Scientist: The target is amidophosphoribosyltransferase from Rhodobacterales: MQTLAKLIYPAQCLTCDEMIEVARGLCPKCWSHTPFIVDPPCDACGRPLIGEAQEGDLCDDCRANPRLWDRGRAAMLYAENGRSMVLKFKHGDRTDLARSAGAWLAQAATPLVCEDTLVAPVPLHWLRVLQRRYNQSALLAAQVSKLHGLDYCPDLLRRPVATRKLDGMTADQRHETVSGAIKVTPKRAKRIAGRHVLLIDDVMTTGATLTQCARVCLEAGASHISIAVLARVAREV

The starting minibinder is: QGYEHFSPELQALYRRQMRSLRRYFLISGLSEETVDEVMESVSRAVGARDYENKEQLQQAFVKQYERFVDLL

Here is the predicted structure of the unmutated complex.
Amino acid sequence: MQTLAKLIYPAQCLTCDEMIEVARGLCPKCWSHTPFIVDPPCDACGRPLIGEAQEGDLCDDCRANPRLWDRGRAAMLYAENGRSMVLKFKHGDRTDLARSAGAWLAQAATPLVCEDTLVAPVPLHWLRVLQRRYNQSALLAAQVSKLHGLDYCPDLLRRPVATRKLDGMTADQRHETVSGAIKVTPKRAKRIAGRHVLLIDDVMTTGATLTQCARVCLEAGASHISIAVLARVAREV
Amino acid sequence: QGYEHFSPELQALYRRQMRSLRRYFLISGLSEETVDEVMESVSRAVGARDYENKEQLQQAFVKQYERFVDLL
Repeated sequence: MQTLAKLIYPAQCLTCDEMIEVARGLCPKCWSHTPFIVDPPCDACGRPLIGEAQEGDLCDDCRANPRLWDRGRAAMLYAENGRSMVLKFKHGDRTDLARSAGAWLAQAATPLVCEDTLVAPVPLHWLRVLQRRYNQSALLAAQVSKLHGLDYCPDLLRRPVATRKLDGMTADQRHETVSGAIKVTPKRAKRIAGRHVLLIDDVMTTGATLTQCARVCLEAGASHISIAVLARVAREV
Repeated sequence: QGYEHFSPELQALYRRQMRSLRRYFLISGLSEETVDEVMESVSRAVGARDYENKEQLQQAFVKQYERFVDLL
């Protein structure tokens, strides 16, 4: 079955489109340039640690500036093919990447999950909501929840959308664009109380967005927060 | 195993690529038993040679990935 499908619909490398034998995989060159995080990670932000690291260790930044969430993991560094993959996923409308990237993220997130974990994506930036774009973090979160058999809430969090130019035309009235502050979706708030919430995003730089998500979940009564991202932006130490 | 003679920089790359390759085959669906056999073969093949720089060692791992990727 798989062999016949390859003859009719040849598989392509997820990132460079070279023909390959493995469906939804990477060609040798792209694999070699994908910086999967396989070293012991910082237990808070997921960046790889240098030297002799133990489970639970933190990088210098997370030690000096404790995160609002409890634990974190990342599948890869935001570099080389990891960067290319995120950009294709984020801007190239490559929703087909979600299955493979989600599997890599699910594997990285294994130490974070428990039976009662509620999986939720970081919501789209408000500008992308206006453009009616899909949420890459929701696609990743769906795969993580599926592969771990976890409760999933794709609309747990939201960013309010500006009403500018949508309803003020006749009166020539305009509403100021509301900041993209992250909020819990009101009808979903009860799902957070007492729960471990696993927040999923495609890329983490400083963690500012994840901090906002964690804050509103904690305010809604989450017992603790974990984060998992496909790619972590980190400078080499 | 046979990589202790590598420079410290190459030893670090070797260990990282061994872990990366193993993890990738596991999450791609190979059994632990099959992955153990593959990685033992990779270890012998890569450790049997000398490398001048990171690029040469990386190319050796690319060849090992290509050698076994059809098992997926």

Colleague: All structures and outcomes here come from a prediction model, so real binding may differ.

Scientist: Round one changes the binder's tyrosine 65 to phenylalanine, in helix 3. Tyr65 rests against the target's Pro28 and Trp31 and hydrogen bonds to its Leu26 backbone. What happens?

Colleague: The edit is predicted to boost binding, making this the parent. Phe65 keeps the ring contacts without the hydrogen bond, and the binder's Ser20 gains a bond to the target's Trp31. The hydroxyl seems dispensable on this nonpolar patch.

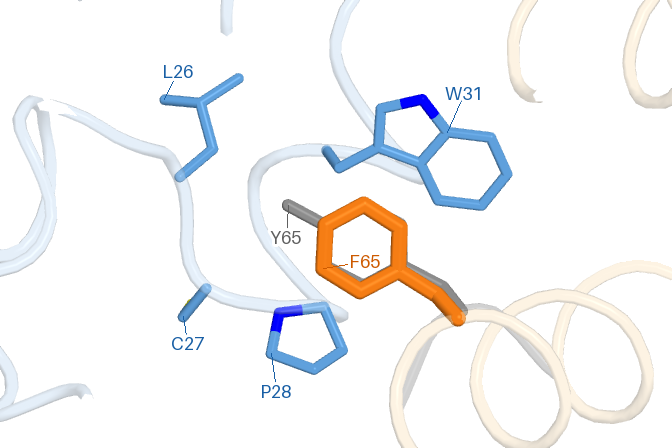
Tyrosine 65 to phenylalanine near the target's Pro28 and Trp31, with the old side chain gray, the new one orange and target residues blue. Here and below, any dashes link polar atoms that lie close in one sampled model; a bond that most other predictions lack is treated as absent in the text.

Scientist: What about phenylalanine 61 to tryptophan with phenylalanine 65 to valine? Both helix 3 rings touch the target's Trp31, and Phe65 also meets its Pro28.

Colleague: The pair underperforms badly in silico, with no reliable placement of the binder. Crowding at 61 or a gap at 65 could be responsible.

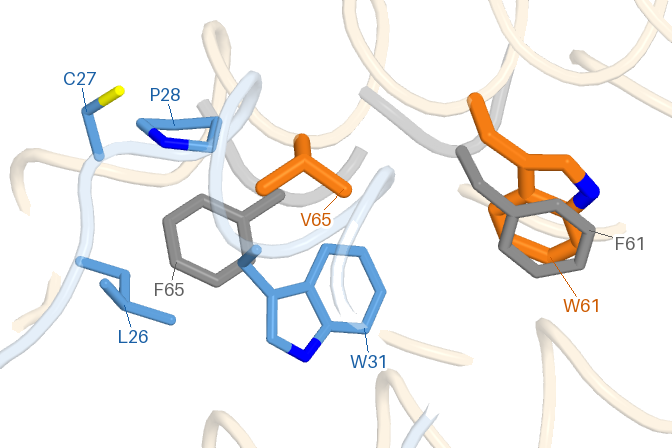
Phenylalanine 61 to tryptophan and phenylalanine 65 to valine, by the target's Pro28 and Trp31.

Scientist: Take tyrosine 24 to leucine with phenylalanine 65 to leucine. Tyr24, in helix 1, contacts the target's Leu26, Trp31, Phe36 and Trp104, and bonds to the Leu26 backbone.

Colleague: These are predicted to diminish binding, and the docking becomes uncertain. Leucine may be a poor substitute for either flat ring.

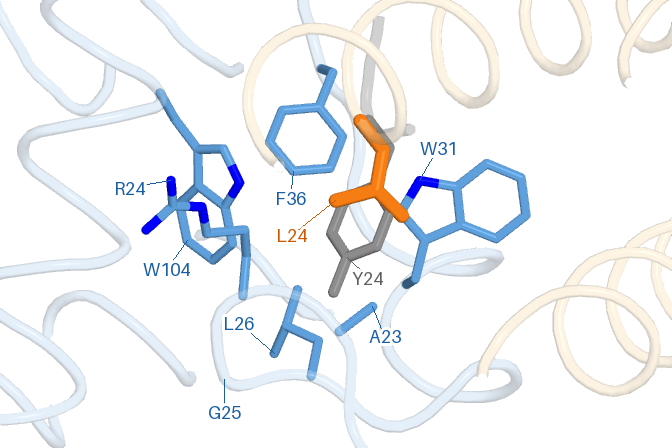
Tyrosine 24 to leucine, near the target's Leu26, Trp31, Phe36 and Trp104.

Scientist: And arginine 23 to asparagine with valine 62 to leucine? Arg23, in helix 1, touches the target's Val38 and Gln107, bonding to Gln107 and the Ile37 backbone. Val62, in helix 3, meets its Pro28.

Colleague: In silico this underperforms severely, and the model cannot settle on an arrangement. Asparagine may lack reach, or leucine may crowd the proline.

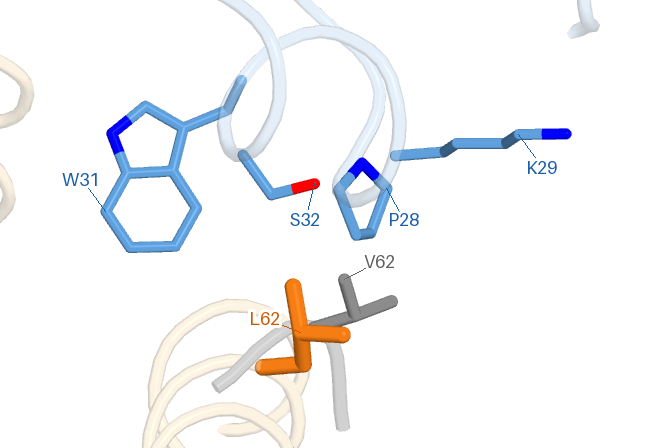
Valine 62 to leucine, beside the target's Pro28.

Scientist: Suppose those same Arg23 and Phe65 contacts face arginine 23 to glutamine and phenylalanine 65 to glutamine?

Colleague: That is predicted to diminish binding sharply, again without a trustworthy complex. Polar amides probably cover these surfaces poorly, though either edit could dominate.

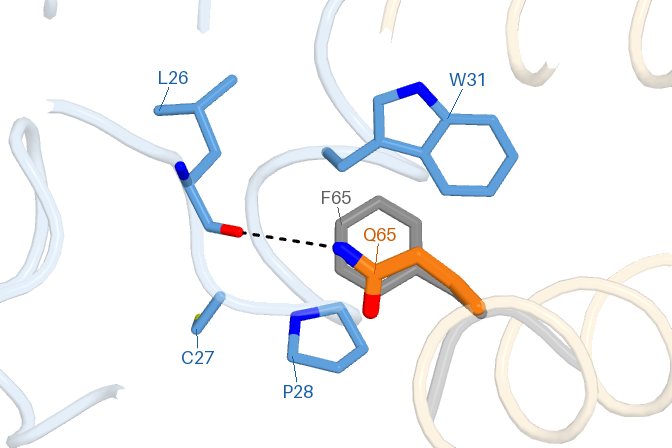
Phenylalanine 65 to glutamine, near the target's Pro28 and Trp31.

Scientist: How does phenylalanine 65 to methionine fare alone, where the ring meets the target's Pro28 and Trp31?

Colleague: It underperforms the parent in silico, leaving the binder's position unresolved. Methionine is hydrophobic but flexible, which suggests ring shape matters.

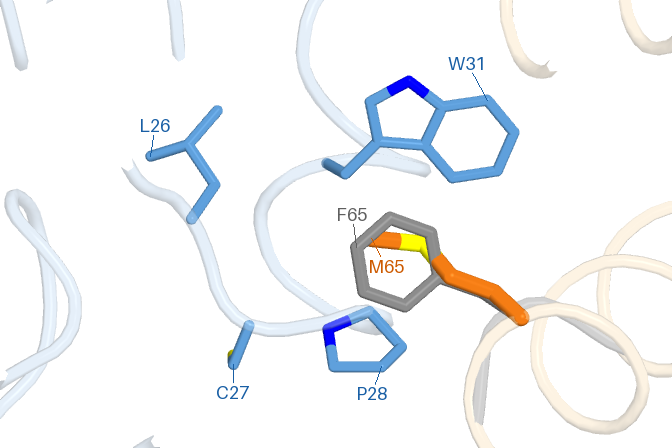
Phenylalanine 65 to methionine, by the target's Pro28 and Trp31.

Scientist: Glu66, in helix 3, also touches the target's Pro28. What does glutamate 66 to aspartate do?

Colleague: Predicted binding is essentially unchanged, so the parent stays. Asp66 keeps that contact, and the extra length appears unimportant.

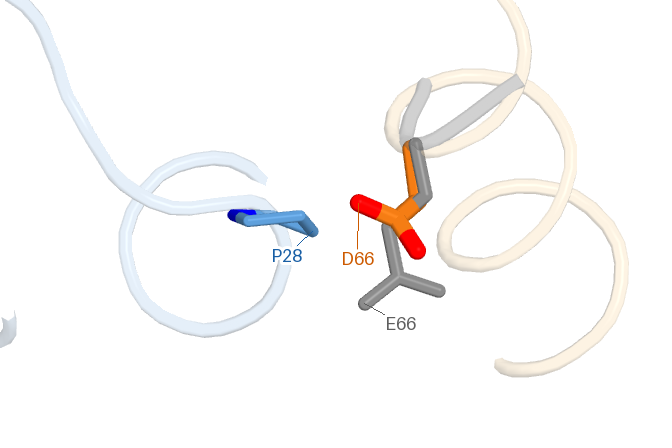
Glutamate 66 to aspartate, beside the target's Pro28.

Scientist: Consider arginine 23 to phenylalanine, at the residue that reaches the target's Ile37, Val38 and Gln107.

Colleague: It outperforms the parent by a wide margin in silico and replaces it. Phe23 gives up the hydrogen bonds but nestles against the target's Phe36, Val38, Trp104 and Gln107, while the binder's Ser20 now leans on the target's Trp31. Burying a ring in this largely hydrophobic pocket likely outweighs the lost bonds.

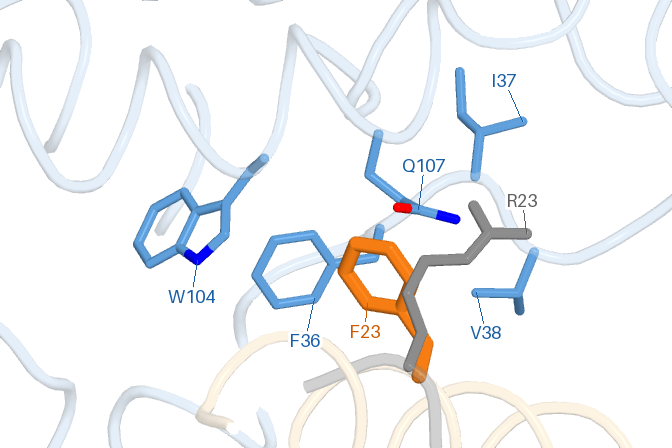
Arginine 23 to phenylalanine, among the target's Phe36, Val38, Trp104 and Gln107.

Scientist: Ser20, in helix 1, both touches and hydrogen bonds to the target's Trp31. What about serine 20 to alanine?

Colleague: The edit is predicted to diminish binding greatly. Ala20 only grazes the target's Trp31 and Val38, and a new bond from the binder's Arg19 to the Val38 backbone doesn't compensate. The serine hydroxyl probably anchors the tryptophan.

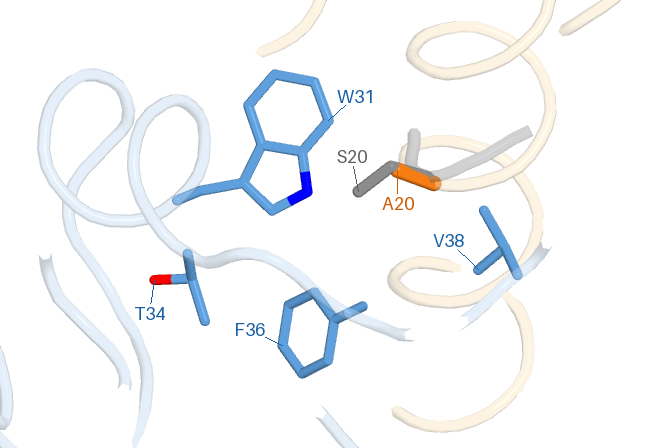
Serine 20 to alanine, near the target's Trp31 and Val38.

Scientist: And phenylalanine 61 to leucine with valine 62 to threonine, which currently meet the target's Trp31 and Pro28, respectively?

Colleague: Together they underperform in silico. Thr62 still reaches Pro28, but Leu61 hardly meets Trp31, and the binder's Ser20 no longer lies snugly against it. Looser packing around that tryptophan is a plausible cause.

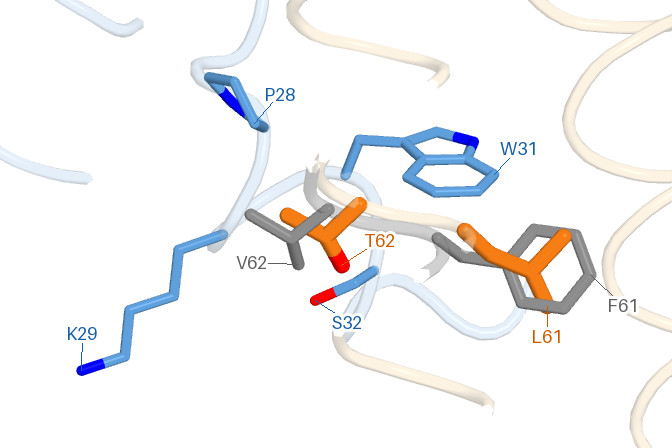
Phenylalanine 61 to leucine and valine 62 to threonine, by the target's Pro28 and Trp31.

Scientist: Take phenylalanine 23 to leucine with aspartate 70 to tyrosine. Phe23 occupies its pocket, while Asp70, in helix 3, sits near the target's similarly charged Glu21.

Colleague: The combination is predicted to diminish binding substantially. Leu23 retains only the target's Gln107, Tyr70 just brushes its Glu21, and the binder's Ser20 loses its close fit with the target's Trp31. Vacating the pocket may cost more than any relief of repulsion returns.

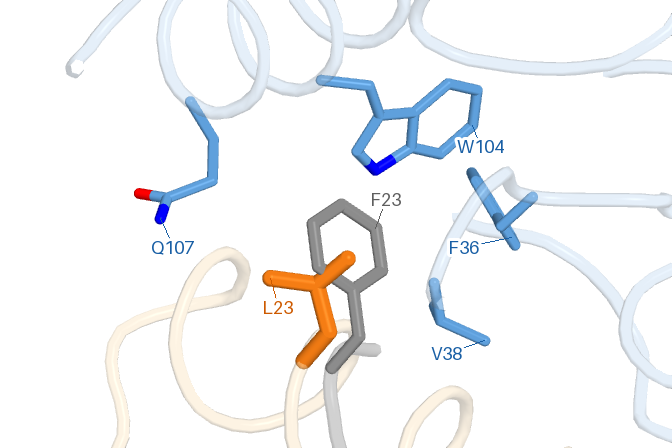
Phenylalanine 23 to leucine, near the target's Phe36, Val38, Trp104 and Gln107.

Scientist: What of tyrosine 24 to phenylalanine? Tyr24 lies among the target's aromatic rings and bonds to its Leu26 backbone.

Colleague: In silico it underperforms markedly. Phe24 keeps the nonpolar contacts but cannot make that bond, and the binder's Phe23 slips off the target's Trp104. Unlike the hydroxyl at 65, this one seems to hold the helix in position.

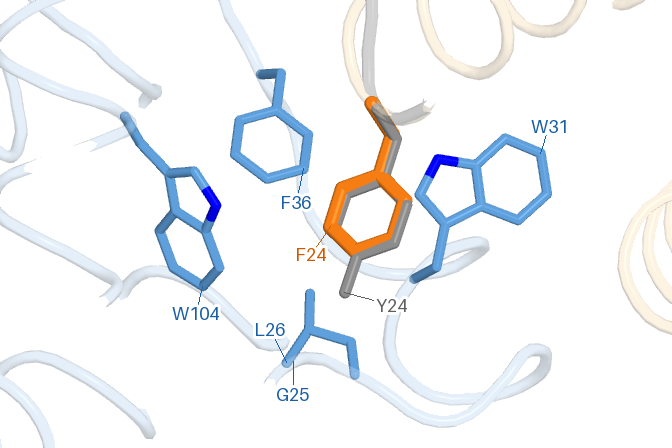
Tyrosine 24 to phenylalanine, among the target's Leu26, Trp31, Phe36 and Trp104.

Scientist: How about phenylalanine 61 to isoleucine and aspartate 70 to leucine, facing the target's Trp31 and Glu21, respectively?

Colleague: They are predicted to diminish binding. Ile61 still meets Trp31, while Leu70 finds no lasting partner. The binder's Ser20 gains the target's Val38, but Phe23 loses the target's Trp104. A shifted fit might explain it, with neither edit isolated.

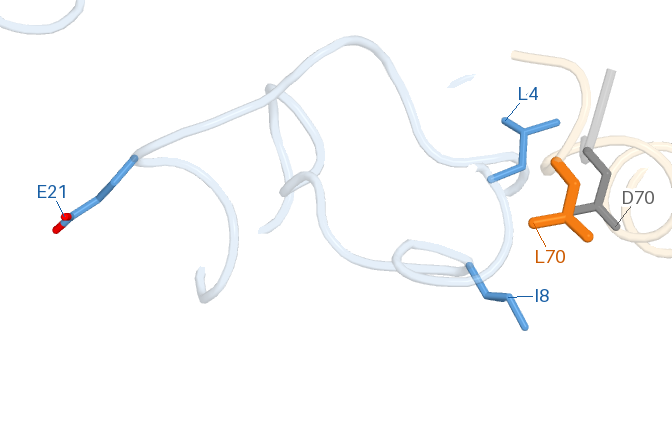
Aspartate 70 to leucine, near the target's Glu21.

Scientist: Now isoleucine 27 to serine with valine 69 to alanine. Ile27, in helix 1, touches the target's Trp104 and Gln107; Val69, in helix 3, skims its Glu21 and Val22.

Colleague: This design outperforms in silico and becomes the parent. Ser27 keeps both partners, Ala69 grazes only Val22, and the binder's Phe23 now also reaches the target's Ala108. Smaller side chains may let the ring settle deeper, though the credit can't be divided.

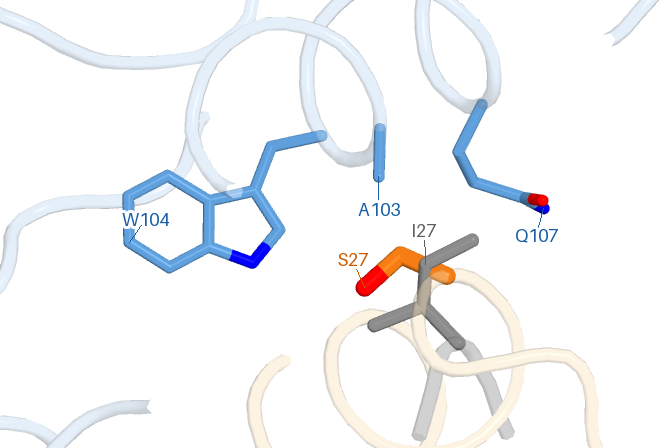
Isoleucine 27 to serine, beside the target's Trp104 and Gln107.

Scientist: And glutamine 17 to methionine with methionine 39 to isoleucine? Gln17, in helix 1, lightly touches the target's Trp31 and Ser32. Met39, in helix 2, has no consistent target partner.

Colleague: The pair is predicted to boost binding, and both edits carry forward. Met17 lies against Trp31 and Ser32, plausibly adding nonpolar cover. Ile39 stays off the interface, so contacts don't explain any contribution it makes.

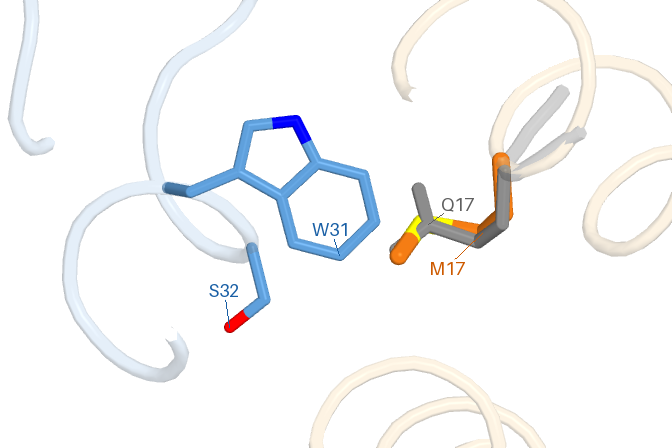
Glutamine 17 to methionine, by the target's Trp31 and Ser32.

Scientist: What about serine 20 to alanine with phenylalanine 23 to glutamine? Ser20 bonds to the target's Trp31, and Phe23 fills the pocket out to its Ala108.

Colleague: The result underperforms heavily in silico. Ala20 only brushes the target's Trp31 and Val38, Gln23 keeps just its Val38 and Gln107, and the binder's Met17 loses the target's Ser32. Both the lost bond and the emptier pocket probably matter.

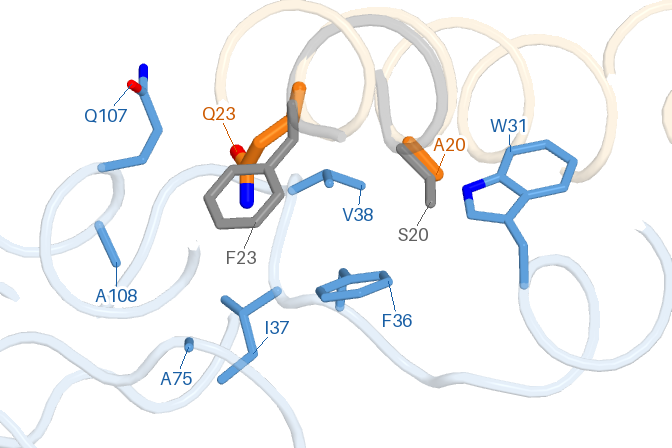
Serine 20 to alanine and phenylalanine 23 to glutamine, near the target's Trp31, Phe36, Val38 and Gln107.

Scientist: And phenylalanine 65 to tryptophan, against the target's Pro28 and Trp31?

Colleague: It is predicted to diminish binding, so the parent stands. Trp65 has the same partners, so contacts don't explain the drop; its larger ring may fit less well.

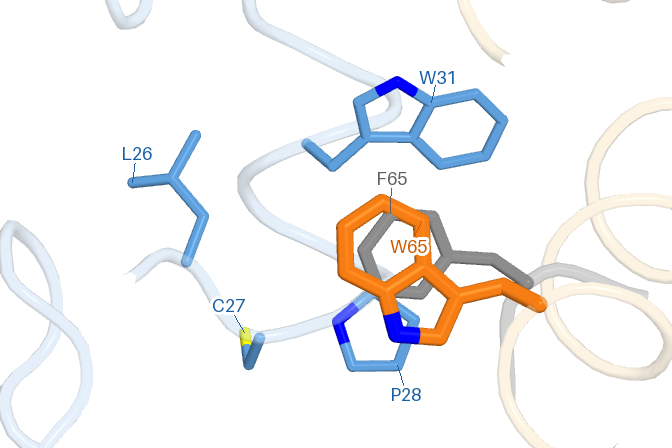
Phenylalanine 65 to tryptophan, beside the target's Pro28 and Trp31.

Scientist: Which design is best overall?

Colleague: The one with Met17, Phe23, Ser27, Ile39, Phe65 and Ala69. It far outperforms the start in silico, with a confidently modelled interface: QGYEHFSPELQALYRRMMRSLRFYFLSSGLSEETVDEVIESVSRAVGARDYENKEQLQQAFVKQFERFADLL

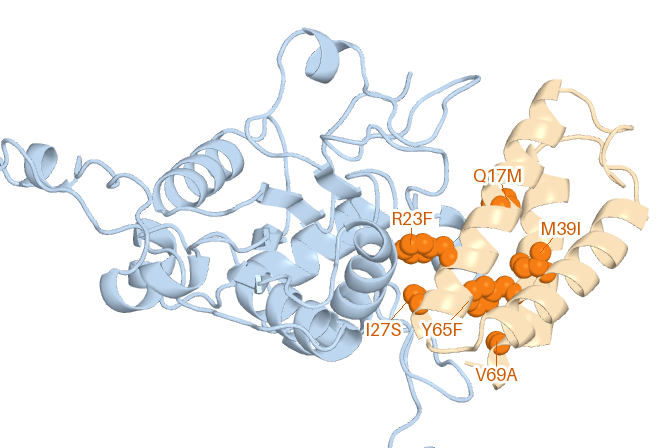
The final complex, with the target pale blue, the binder pale orange and side chains that differ from the start as orange spheres.

Scientist: So what does this target want from a binder?

Colleague: The predictions favor aromatic packing secured by well-placed hydroxyls. On helix 1, that means Phe23 in the pocket formed by the target's Phe36, Val38, Trp104, Gln107 and Ala108, with Tyr24 bonding to its Leu26 backbone and Ser20 to its Trp31. On helix 3, Phe65 and Val62 cover the target's Pro28, while Phe65 and Phe61 meet its Trp31.

Met17 and small residues at 27 and 69 are favored, though only as parts of paired edits, and binder position 66 accepts either acid. The binder's Arg16 and Arg19 form salt bridges with the target's Asp39, and Gln58 bonds to its Ser32, but these remain untested.

The predictions argue against removing the hydroxyls at binder positions 20 and 24, using polar or smaller side chains at 23, or replacing Phe65 with a bulkier or more flexible residue. Every design that replaces Phe61 also fares worse, though always alongside another edit.